Interviewer: How does this 86-residue minibinder sit on its target, a DUF5067 domain-containing protein from Turicibacter?

Target: MKKFLGSCLVLSCILTLMGCQTHTTELVPQTLSEKEEYLLSLTGHKVLLYSLNHLPAHDGYELSLTYEVYEQKELVKEYQFFGMSEPEPAGRSVDETIGLNFQGNQIRVLSGKDGMMASGSLKIEEDLTQYSQAFFSEPMALPLGTELYIYYANNGGSIATNIPIGIPLDEVNLDEFFNVGESVILIKLSLQPYSD

Starting binder: HSRKRTVTIPIRGRAREDAASRVTIIINGDDDDNIVIVIIIIDDDDDVEVTRIIIPGSGDVRGRRIFFDVRPGSEFDITLTLIVDD

Backbone model:
């Protein structure tokens, strides 16, 4: 009995270890061609296009975008303006697209995967043509349960070399990134386990 | 051999001047090889508008839910595009 029980425990541990190997979700900025960049520059609008690779295969999840405005270093506006959830685990790795198009006082979101795309516009009170903008431009890991800033803007005319983009939120000290007396805009991307 | 077609669903409106709205889109397959899309528009005063769309065919959907938060007095113009297998 002990020998059989010990063998079952070892087999169970081996199966558990084999099942723990998963890909980490990665947020990857998409490179636009020279012609695409040129055409977009004619509009004066800013477009961010990302791949989300290896979305969680074995967990339900929710992806969300939150628009934050700080004035006098205080959060004065906060909207979770877009969200997408997959309540049931896919059982396989899934890749998706997220796009943001900044059109003055509007943000257009594109989201989806092959076979299903959604887009929509959010009107904001701020005119982003009055802001200096910085955005996430390098691949970055996005483990389930994390948040990070992907977009920063201020109306002070310059962007410091120390901005809170691409840093996990638990490592961010926002006081280091504010210009005194300026309005700061952040967009937060969050990938969380789905909760009913 | 399945045939593919594109279905485009526009969702347009305006939030009330004094209330924000949330537009929620729920996309599921059902047992009868249909795609069921439920569009729910709720404002801060709990006024609810529900639209249900049934599209014959199948797609790679798994109860996906999408929302957009619409500020008071703002218009929304949302487009959902699906590729459906007959």
């Amino acid at each position: 009995m002990k020998k059989f029980l010990g063998s079952c425990l070892v087999l169970s541990c081996i199966l558990t270890l084999m099942g723990c190997q998963t890909h980490t979700t990665e947020l990857v900025p998409q490179t636009l061609s020279e012609k695409e960049e040129y055409l977009l520059s004619l509009t004066g609008h800013k477009v961010l296009l990302y791949s989300l690779n290896h979305l969680p295969a074995h967990d339900g999840y929710e992806l969300s975008l939150t628009y934050e405005v700080y004035e006098q270093k205080e959060l004065v506006k906060e909207y979770q303006f877009f969200g997408m959830s997959e309540p049931e685990p896919a059982g396989r790795s899934v890749d998706e697209t997220i796009g943001l198009n900044f059109q003055g006082n509007q943000i257009r979101v594109l989201s989806g995967k092959d076979g299903m795309m959604a887009s929509g516009s959010l009107k904001i009170e701020e005119d982003l043509t009055q802001y200096s903008q910085a955005f996430f431009s390098e691949p970055m890991a996005l483990p389930l349960g994390t948040e990070l800033y992907i977009y920063y803007a201020n109306n002070g005319g310059s962007i410091a070399t120390n901005i809170p983009i691409g840093i996990p939120l638990d490592e961010v000290n926002l006081d280091e990134f504010f210009n005194v007396g300026e309005s700061v805009i952040l967009i937060k991307l969050s990938l969380q386990p789905y909760s009913d | 051999h399945s045939r593919k077609r594109t279905v485009t669903i526009p969702i347009r409106g305006r939030a009330r001047e004094d209330a924000a709205s949330r537009v929620t889109i729920i996309i599921n397959g059902d047992d009868d090889d249909n795609i069921v899309i439920v569009i729910i528009i709720i404002d801060d005063d709990d006024d609810v508008e529900v639209t249900r769309i049934i599209i014959p065919g199948s797609g790679d959907v798994r109860g996906r839910r999408i929302f957009f938060d619409v500020r008071p007095g703002s218009e929304f113009d949302i487009t959902l595009t699906l590729i459906v297998d007959d």

Designer: It pairs with two target strands through backbone hydrogen bonds. Binder strand 5 runs along target Phe81, Gly83 and Ser85, and strand 6 along target Gly115, Met117 and Ser119. Hydrophobic side chains meet target Phe82 and Met116, with salt bridges at either end.

All structures and outcomes here come from computation rather than measurement. Each design is built on and compared with the reference, the best design so far.

Interviewer: How does binding shift, if at all, with R64K?

Designer: It isn't predicted to shift, so the reference stands. Binder Lys64 keeps the arginine's salt bridges to target Glu86 and Glu96, and giving up contact with target Met84 and Lys113 seems to cost little.

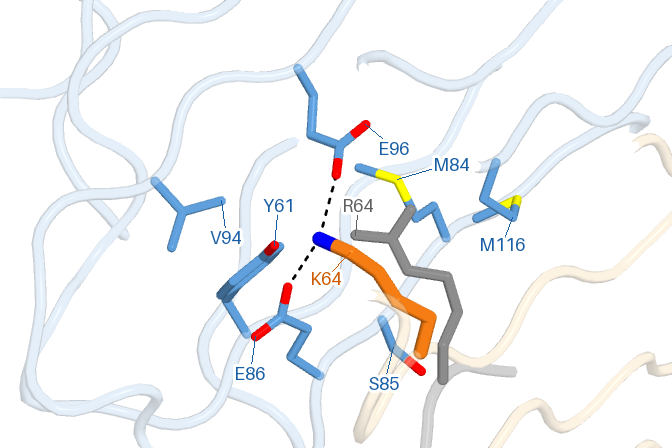
R64K near target Met84, Glu86, Glu96 and Met116, with the old side chain gray, the new one orange and target residues blue. These views use one predicted model apiece and draw its polar contacts as dashes; the text follows the consensus of the predictions, so the two can differ.

Interviewer: Would F68E likely compromise the binder's hold?

Designer: Yes, the predicted hold weakens. Binder Phe68, on strand 5, lies against target Phe82, Ser119 and Gly120, spanning both target strands. Glutamate only grazes target Gln80 and Phe81, and the binder shifts. A charge probably suits this largely nonpolar patch poorly.

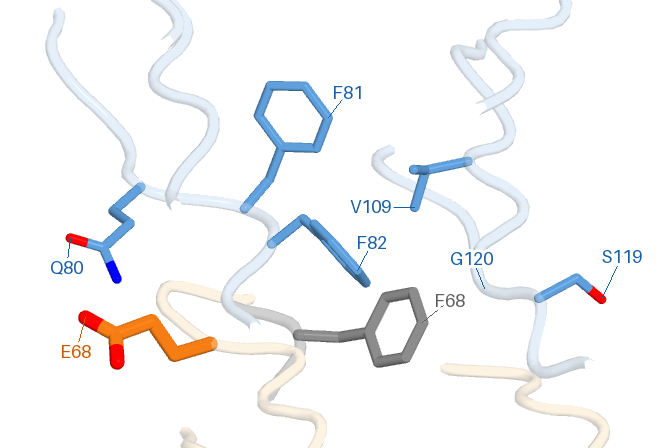
F68E near target Gln80, Phe81, Phe82, Ser119 and Gly120.

Interviewer: Would I83V hurt the grip?

Designer: No, predicted binding holds steady. On strand 6, either residue touches target Gly115 and bonds to it through the backbone, so the extra methyl group seems dispensable. The reference keeps isoleucine.

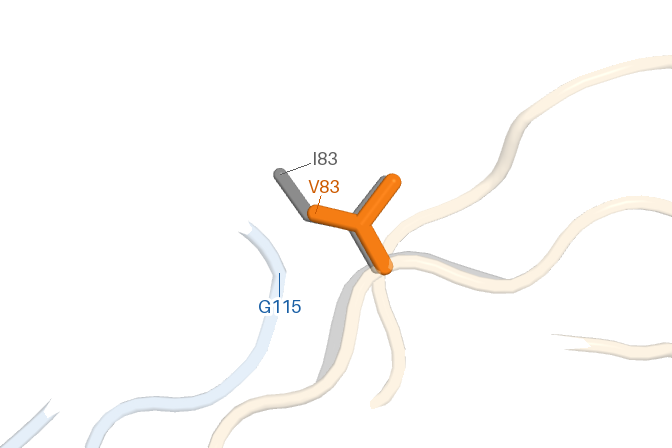
I83V beside target Gly115.

Interviewer: Gain, loss or no change from F67I?

Designer: A predicted loss. Binder Ile67 preserves the backbone bond to target Gly83 but lacks the ring's reach to target Gln80 and Phe82, which may explain the cost in this design.

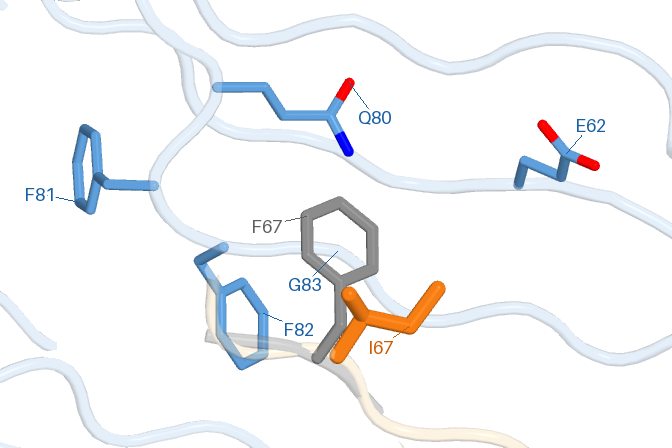
F67I near target Gln80, Phe82 and Gly83.

Interviewer: How does binding shift with L80W?

Designer: Sharply downward, in the prediction. Binder Leu80, on strand 6, only brushes target Met116, Met117 and Ala118. Tryptophan presses against them, but binder Arg64 loses its salt bridge to target Glu86, and binder Asp69 its packing on target Phe81. The bulk may disturb how the neighboring strand sits.

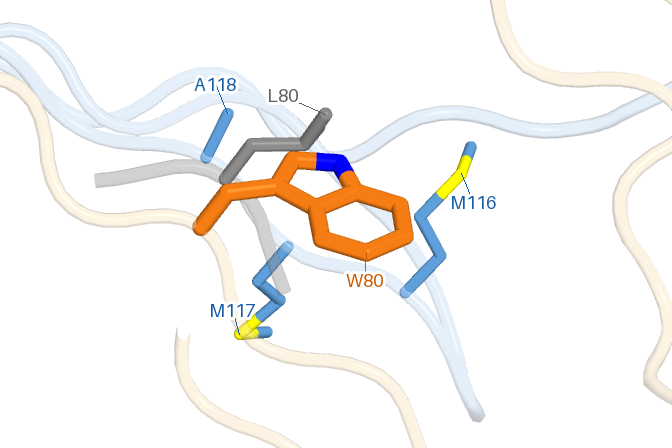
L80W near target Met116, Met117 and Ala118.

Interviewer: Is S74R likely to compromise the hold?

Designer: Yes, the modelled hold loosens. Binder Ser74, on strand 6, grazes target Lys123. Arginine forms a salt bridge with target Glu125, but binder Arg71 stops packing on that glutamate. The two arginines may compete for one partner.

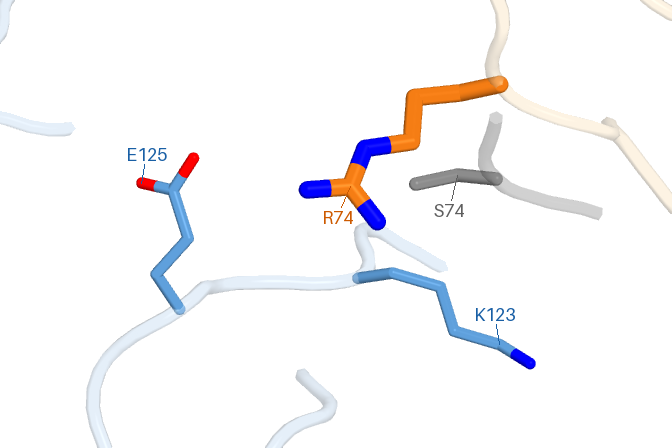
S74R near target Lys123 and Glu125.

Interviewer: Would R64F/E75M hurt the grip?

Designer: No, binding is expected to stay level, and neither substitution is kept. Binder Phe64 gives up the salt bridges and rests on target Gly112 and Met116. Binder Met75 loses the glutamate's faint touch on target Ser121. Those salt bridges appear replaceable, at least in this pairing.

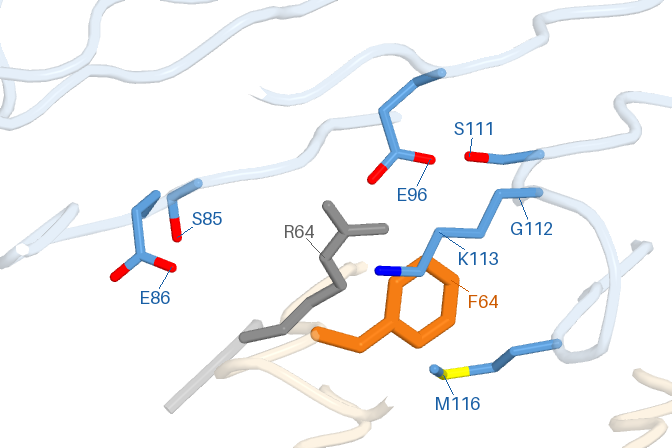
R64F near target Glu86, Glu96, Gly112 and Met116.

Interviewer: Gain, loss or no change from S74Q?

Designer: A predicted gain, and this becomes the reference. Glutamine grazes target Lys123 just as serine does, so the local contact doesn't explain it. Changes on strand 5 may contribute: binder Arg65 now packs against target Ser85, binder Phe67 meets target Met84, and binder Asp69 hydrogen-bonds to target Gln80.

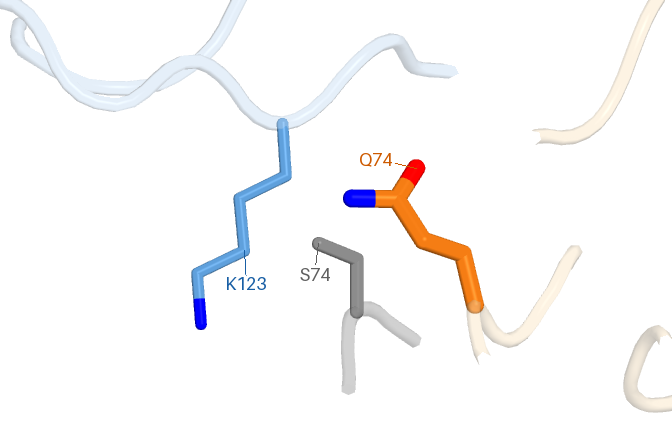
S74Q beside target Lys123.

Interviewer: Which way, if any, does I66Q/I78E move binding?

Designer: Far downward, by prediction. Both binder isoleucines touch the target only lightly. Binder Gln66 adds a hydrogen bond to the backbone of target Ser119, and binder Glu78 bonds to target Ser119, Gly120 and Ser121. Yet binder Phe68 loses its packing on target Phe82 and Ser119. The polar bonds apparently don't repay that loss, though neither substitution can be blamed alone.

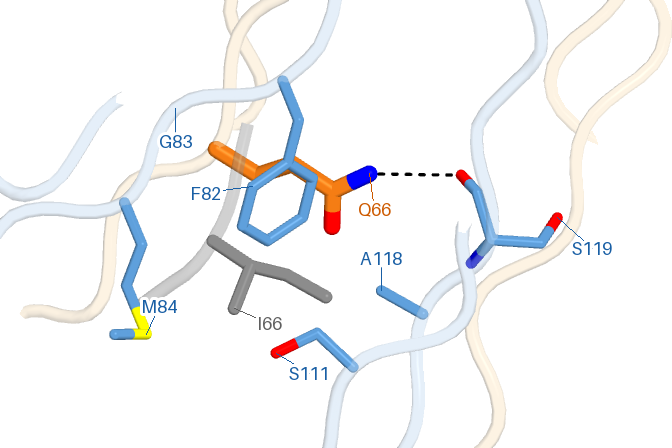
I66Q near target Phe82, Ala118 and Ser119.

Interviewer: Would R71E likely compromise the hold?

Designer: Yes, the predicted hold is far weaker. From its loop, binder Arg71 hydrogen-bonds to target Tyr79 and the backbone of target Lys123. Glutamate retains only packing against that tyrosine, and nearby target Glu125 may repel it.

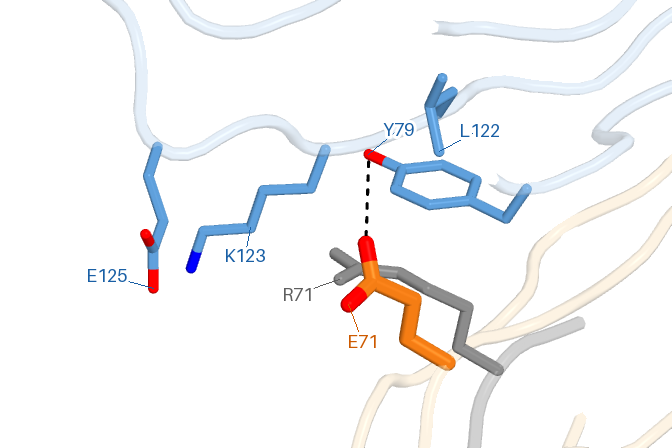
R71E near target Tyr79, Lys123 and Glu125.

Interviewer: Would F68L hurt the grip?

Designer: Yes, it weakens computed binding. In this reference, binder Phe68 covers target Phe82, Ala118, Ser119 and Gly120, whereas leucine settles against target Phe81. Being hydrophobic seems insufficient without the ring's size and flat shape.

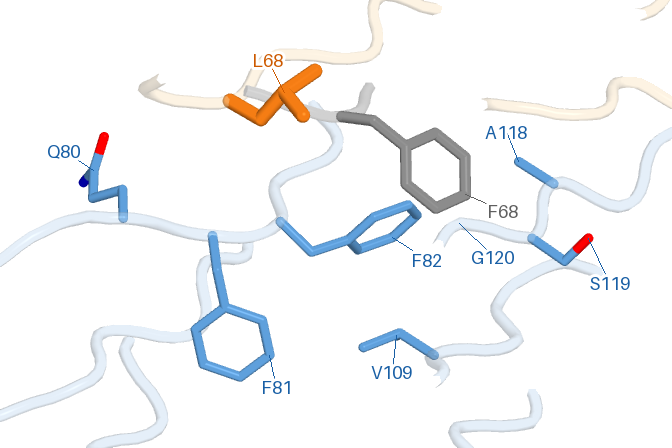
F68L near target Phe81, Phe82, Ala118, Ser119 and Gly120.

Interviewer: Gain, loss or no change from I66N?

Designer: A large predicted loss. Both side chains only skim target Gly83, Met84 and Ala118 and their neighbors, so direct contacts explain little. Enclosing a polar amide here may strip away its water without adequate compensation, which would also fit the design with binder Gln66.

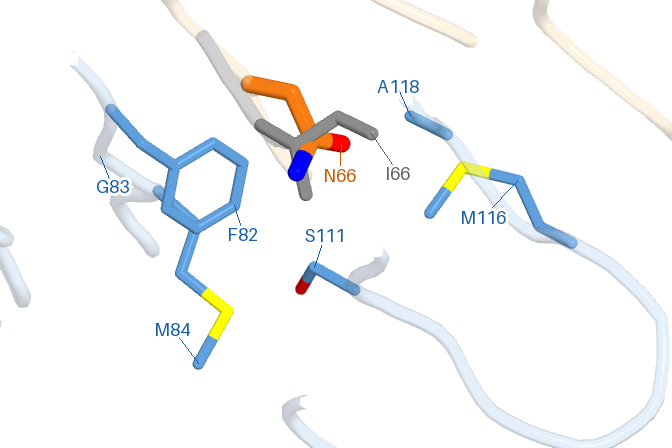
I66N near target Phe82, Gly83, Met84 and Ala118.

Interviewer: Can you tell me how binding shifts with F68I/T79Y?

Designer: It is predicted to drop steeply. The binder can't be placed reliably, so there are no new contacts to read. Removing binder Phe68 is a plausible cause, but binder Thr79, whose backbone pairs with target Ser119, changes too.

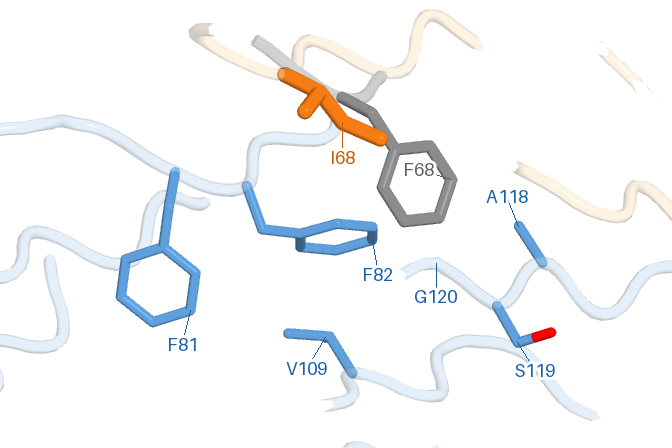
F68I with target Phe82, Ala118, Ser119 and Gly120.

Interviewer: Would D69N likely compromise the hold?

Designer: Unlikely; the predicted hold tightens, and D69N joins S74Q in the reference. Binder Asn69 keeps the backbone pairing with target Phe81 and now hydrogen-bonds to the backbone of target Gln80. Binder Arg22 and Phe67 also gain contact with that glutamine. Unlike aspartate, asparagine's side chain can donate a hydrogen bond, which may suit a strand edge.

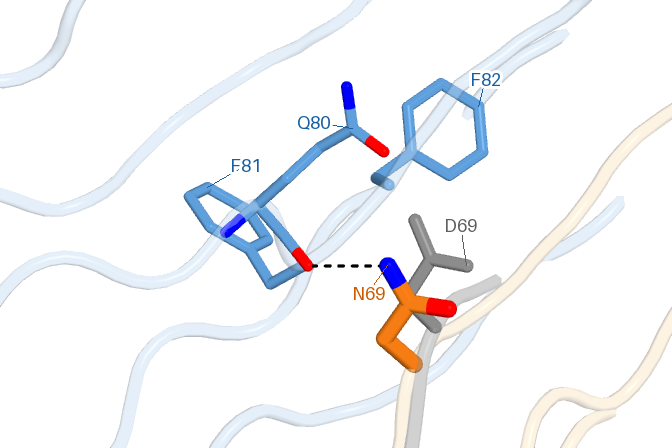
D69N near target Gln80, Phe81 and Phe82.

Interviewer: Would R65V/R71V hurt the grip?

Designer: Yes, modelled binding weakens. Binder Val65 keeps the backbone bond to target Ser85. Binder Val71 still touches target Tyr79 but loses the hydrogen bond to target Lys123 and the salt bridge to target Glu125. That echoes R71E, although these two substitutions aren't separated.

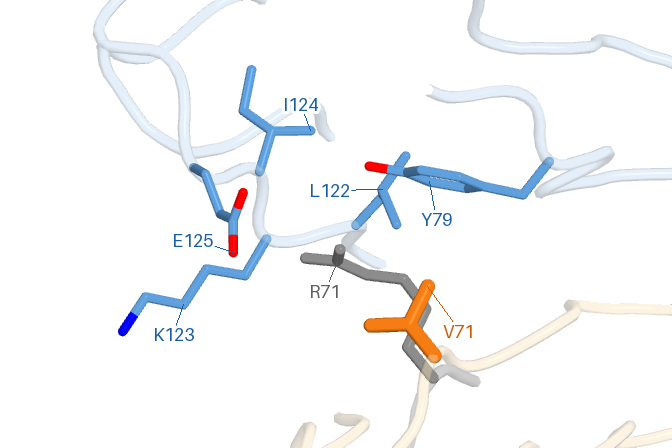
R71V near target Tyr79, Lys123 and Glu125.

Interviewer: Gain, loss or no change from G63K/I78Y?

Designer: No predicted change, so the reference stays. Binder Lys63, like the glycine, hardly reaches target Glu86. Binder Tyr78 rests more fully on target Gly120 than isoleucine does, with no evident benefit to the pair.

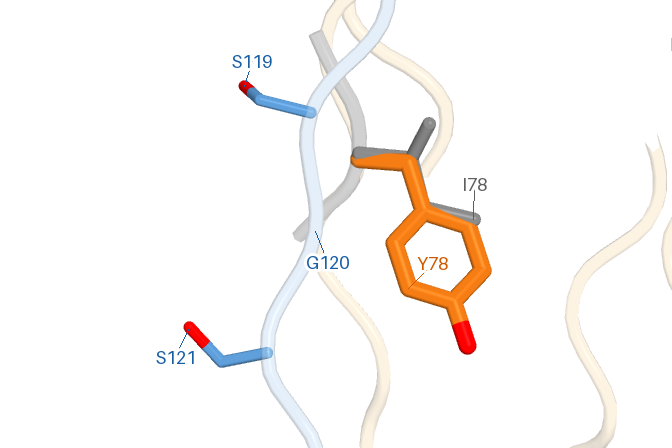
I78Y near target Ser119, Gly120 and Ser121.

Interviewer: How does binding shift, if at all, with G59L/F67I?

Designer: Upward, in the prediction, and both substitutions enter the reference. Binder Gly59, in a loop, has no lasting target contact, while leucine reaches the nonpolar side chain of target Met116. Binder Ile67 keeps its bond to target Gly83 but sheds the ring's contacts with target Glu62, Gln80 and Phe82. Since F67I alone is unfavorable in the starting design, the new packing may outweigh that cost. However, the reference has changed and G59L never appears alone, so the credit remains uncertain.

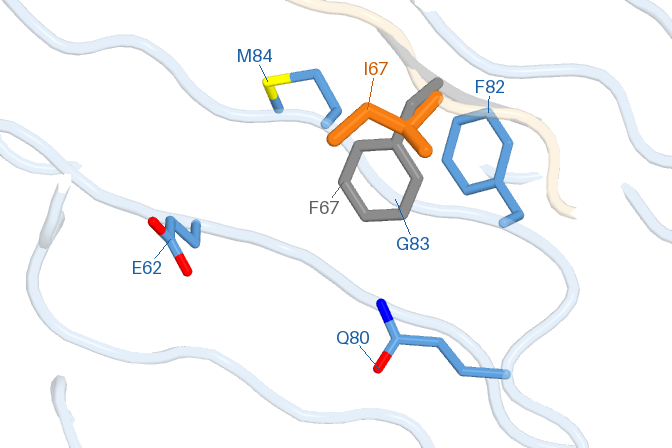
F67I near target Glu62, Gln80, Phe82 and Gly83.

Interviewer: Is F68M likely to compromise the hold?

Designer: Yes, a weaker hold is expected. Binder Met68 still reaches target Phe82 and Gly120 but loses target Ala118 and Ser119. A flexible chain seems to cover this patch less well than the ring.

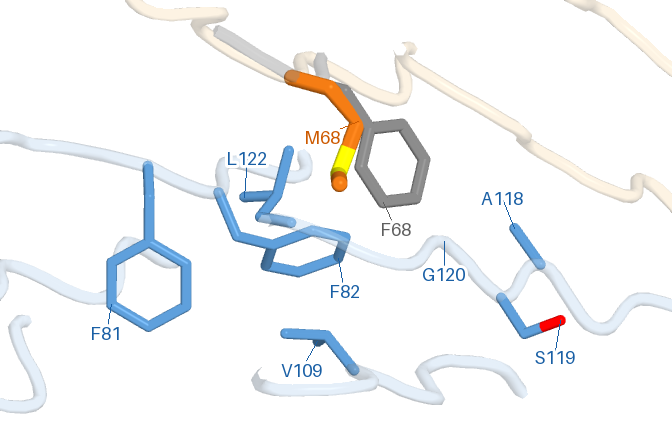
F68M near target Phe82, Ala118, Ser119 and Gly120.

Interviewer: Which design is best overall?

Designer: The one carrying G59L/F67I/D69N/S74Q. Its predicted binding is far better than the starting design's, and its interface is modelled with confidence.

Final binder: HSRKRTVTIPIRGRAREDAASRVTIIINGDDDDNIVIVIIIIDDDDDVEVTRIIIPGSLDVRGRRIIFNVRPGQEFDITLTLIVDD

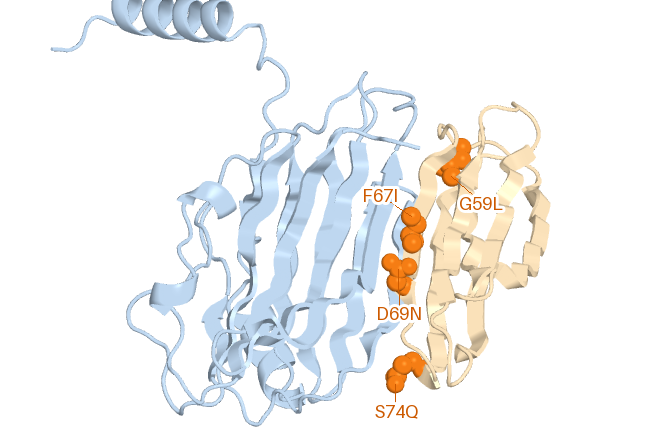
The whole final complex, with the target pale blue, the binder pale orange and side chains that differ from the start as orange spheres.

Interviewer: What does this target want from a binder?

Designer: The predictions favor backbone pairing along both target strands, through binder positions 65, 67 and 69 on one side and 79, 81 and 83 on the other. Between them, they favor phenylalanine at binder position 68 and a nonpolar residue such as isoleucine at 66, facing target Phe82 and Ala118. In the best design, binder Ile27, Leu59, Val61 and Leu82 also gather around target Met116.

Toward target Tyr79 and Lys123, the favored binder residues are neutral amides at 69 and 74 and arginine at 71. Binder positions 64 and 83 tolerate conservative changes, while isoleucine at 67 fares well only alongside other substitutions.

The predictions argue against replacing binder Phe68 or giving the binder a polar residue at 66, tryptophan at 80, a negative charge at 71 or arginine at 74. A new hydrogen bond or salt bridge seems a poor trade when it displaces existing packing.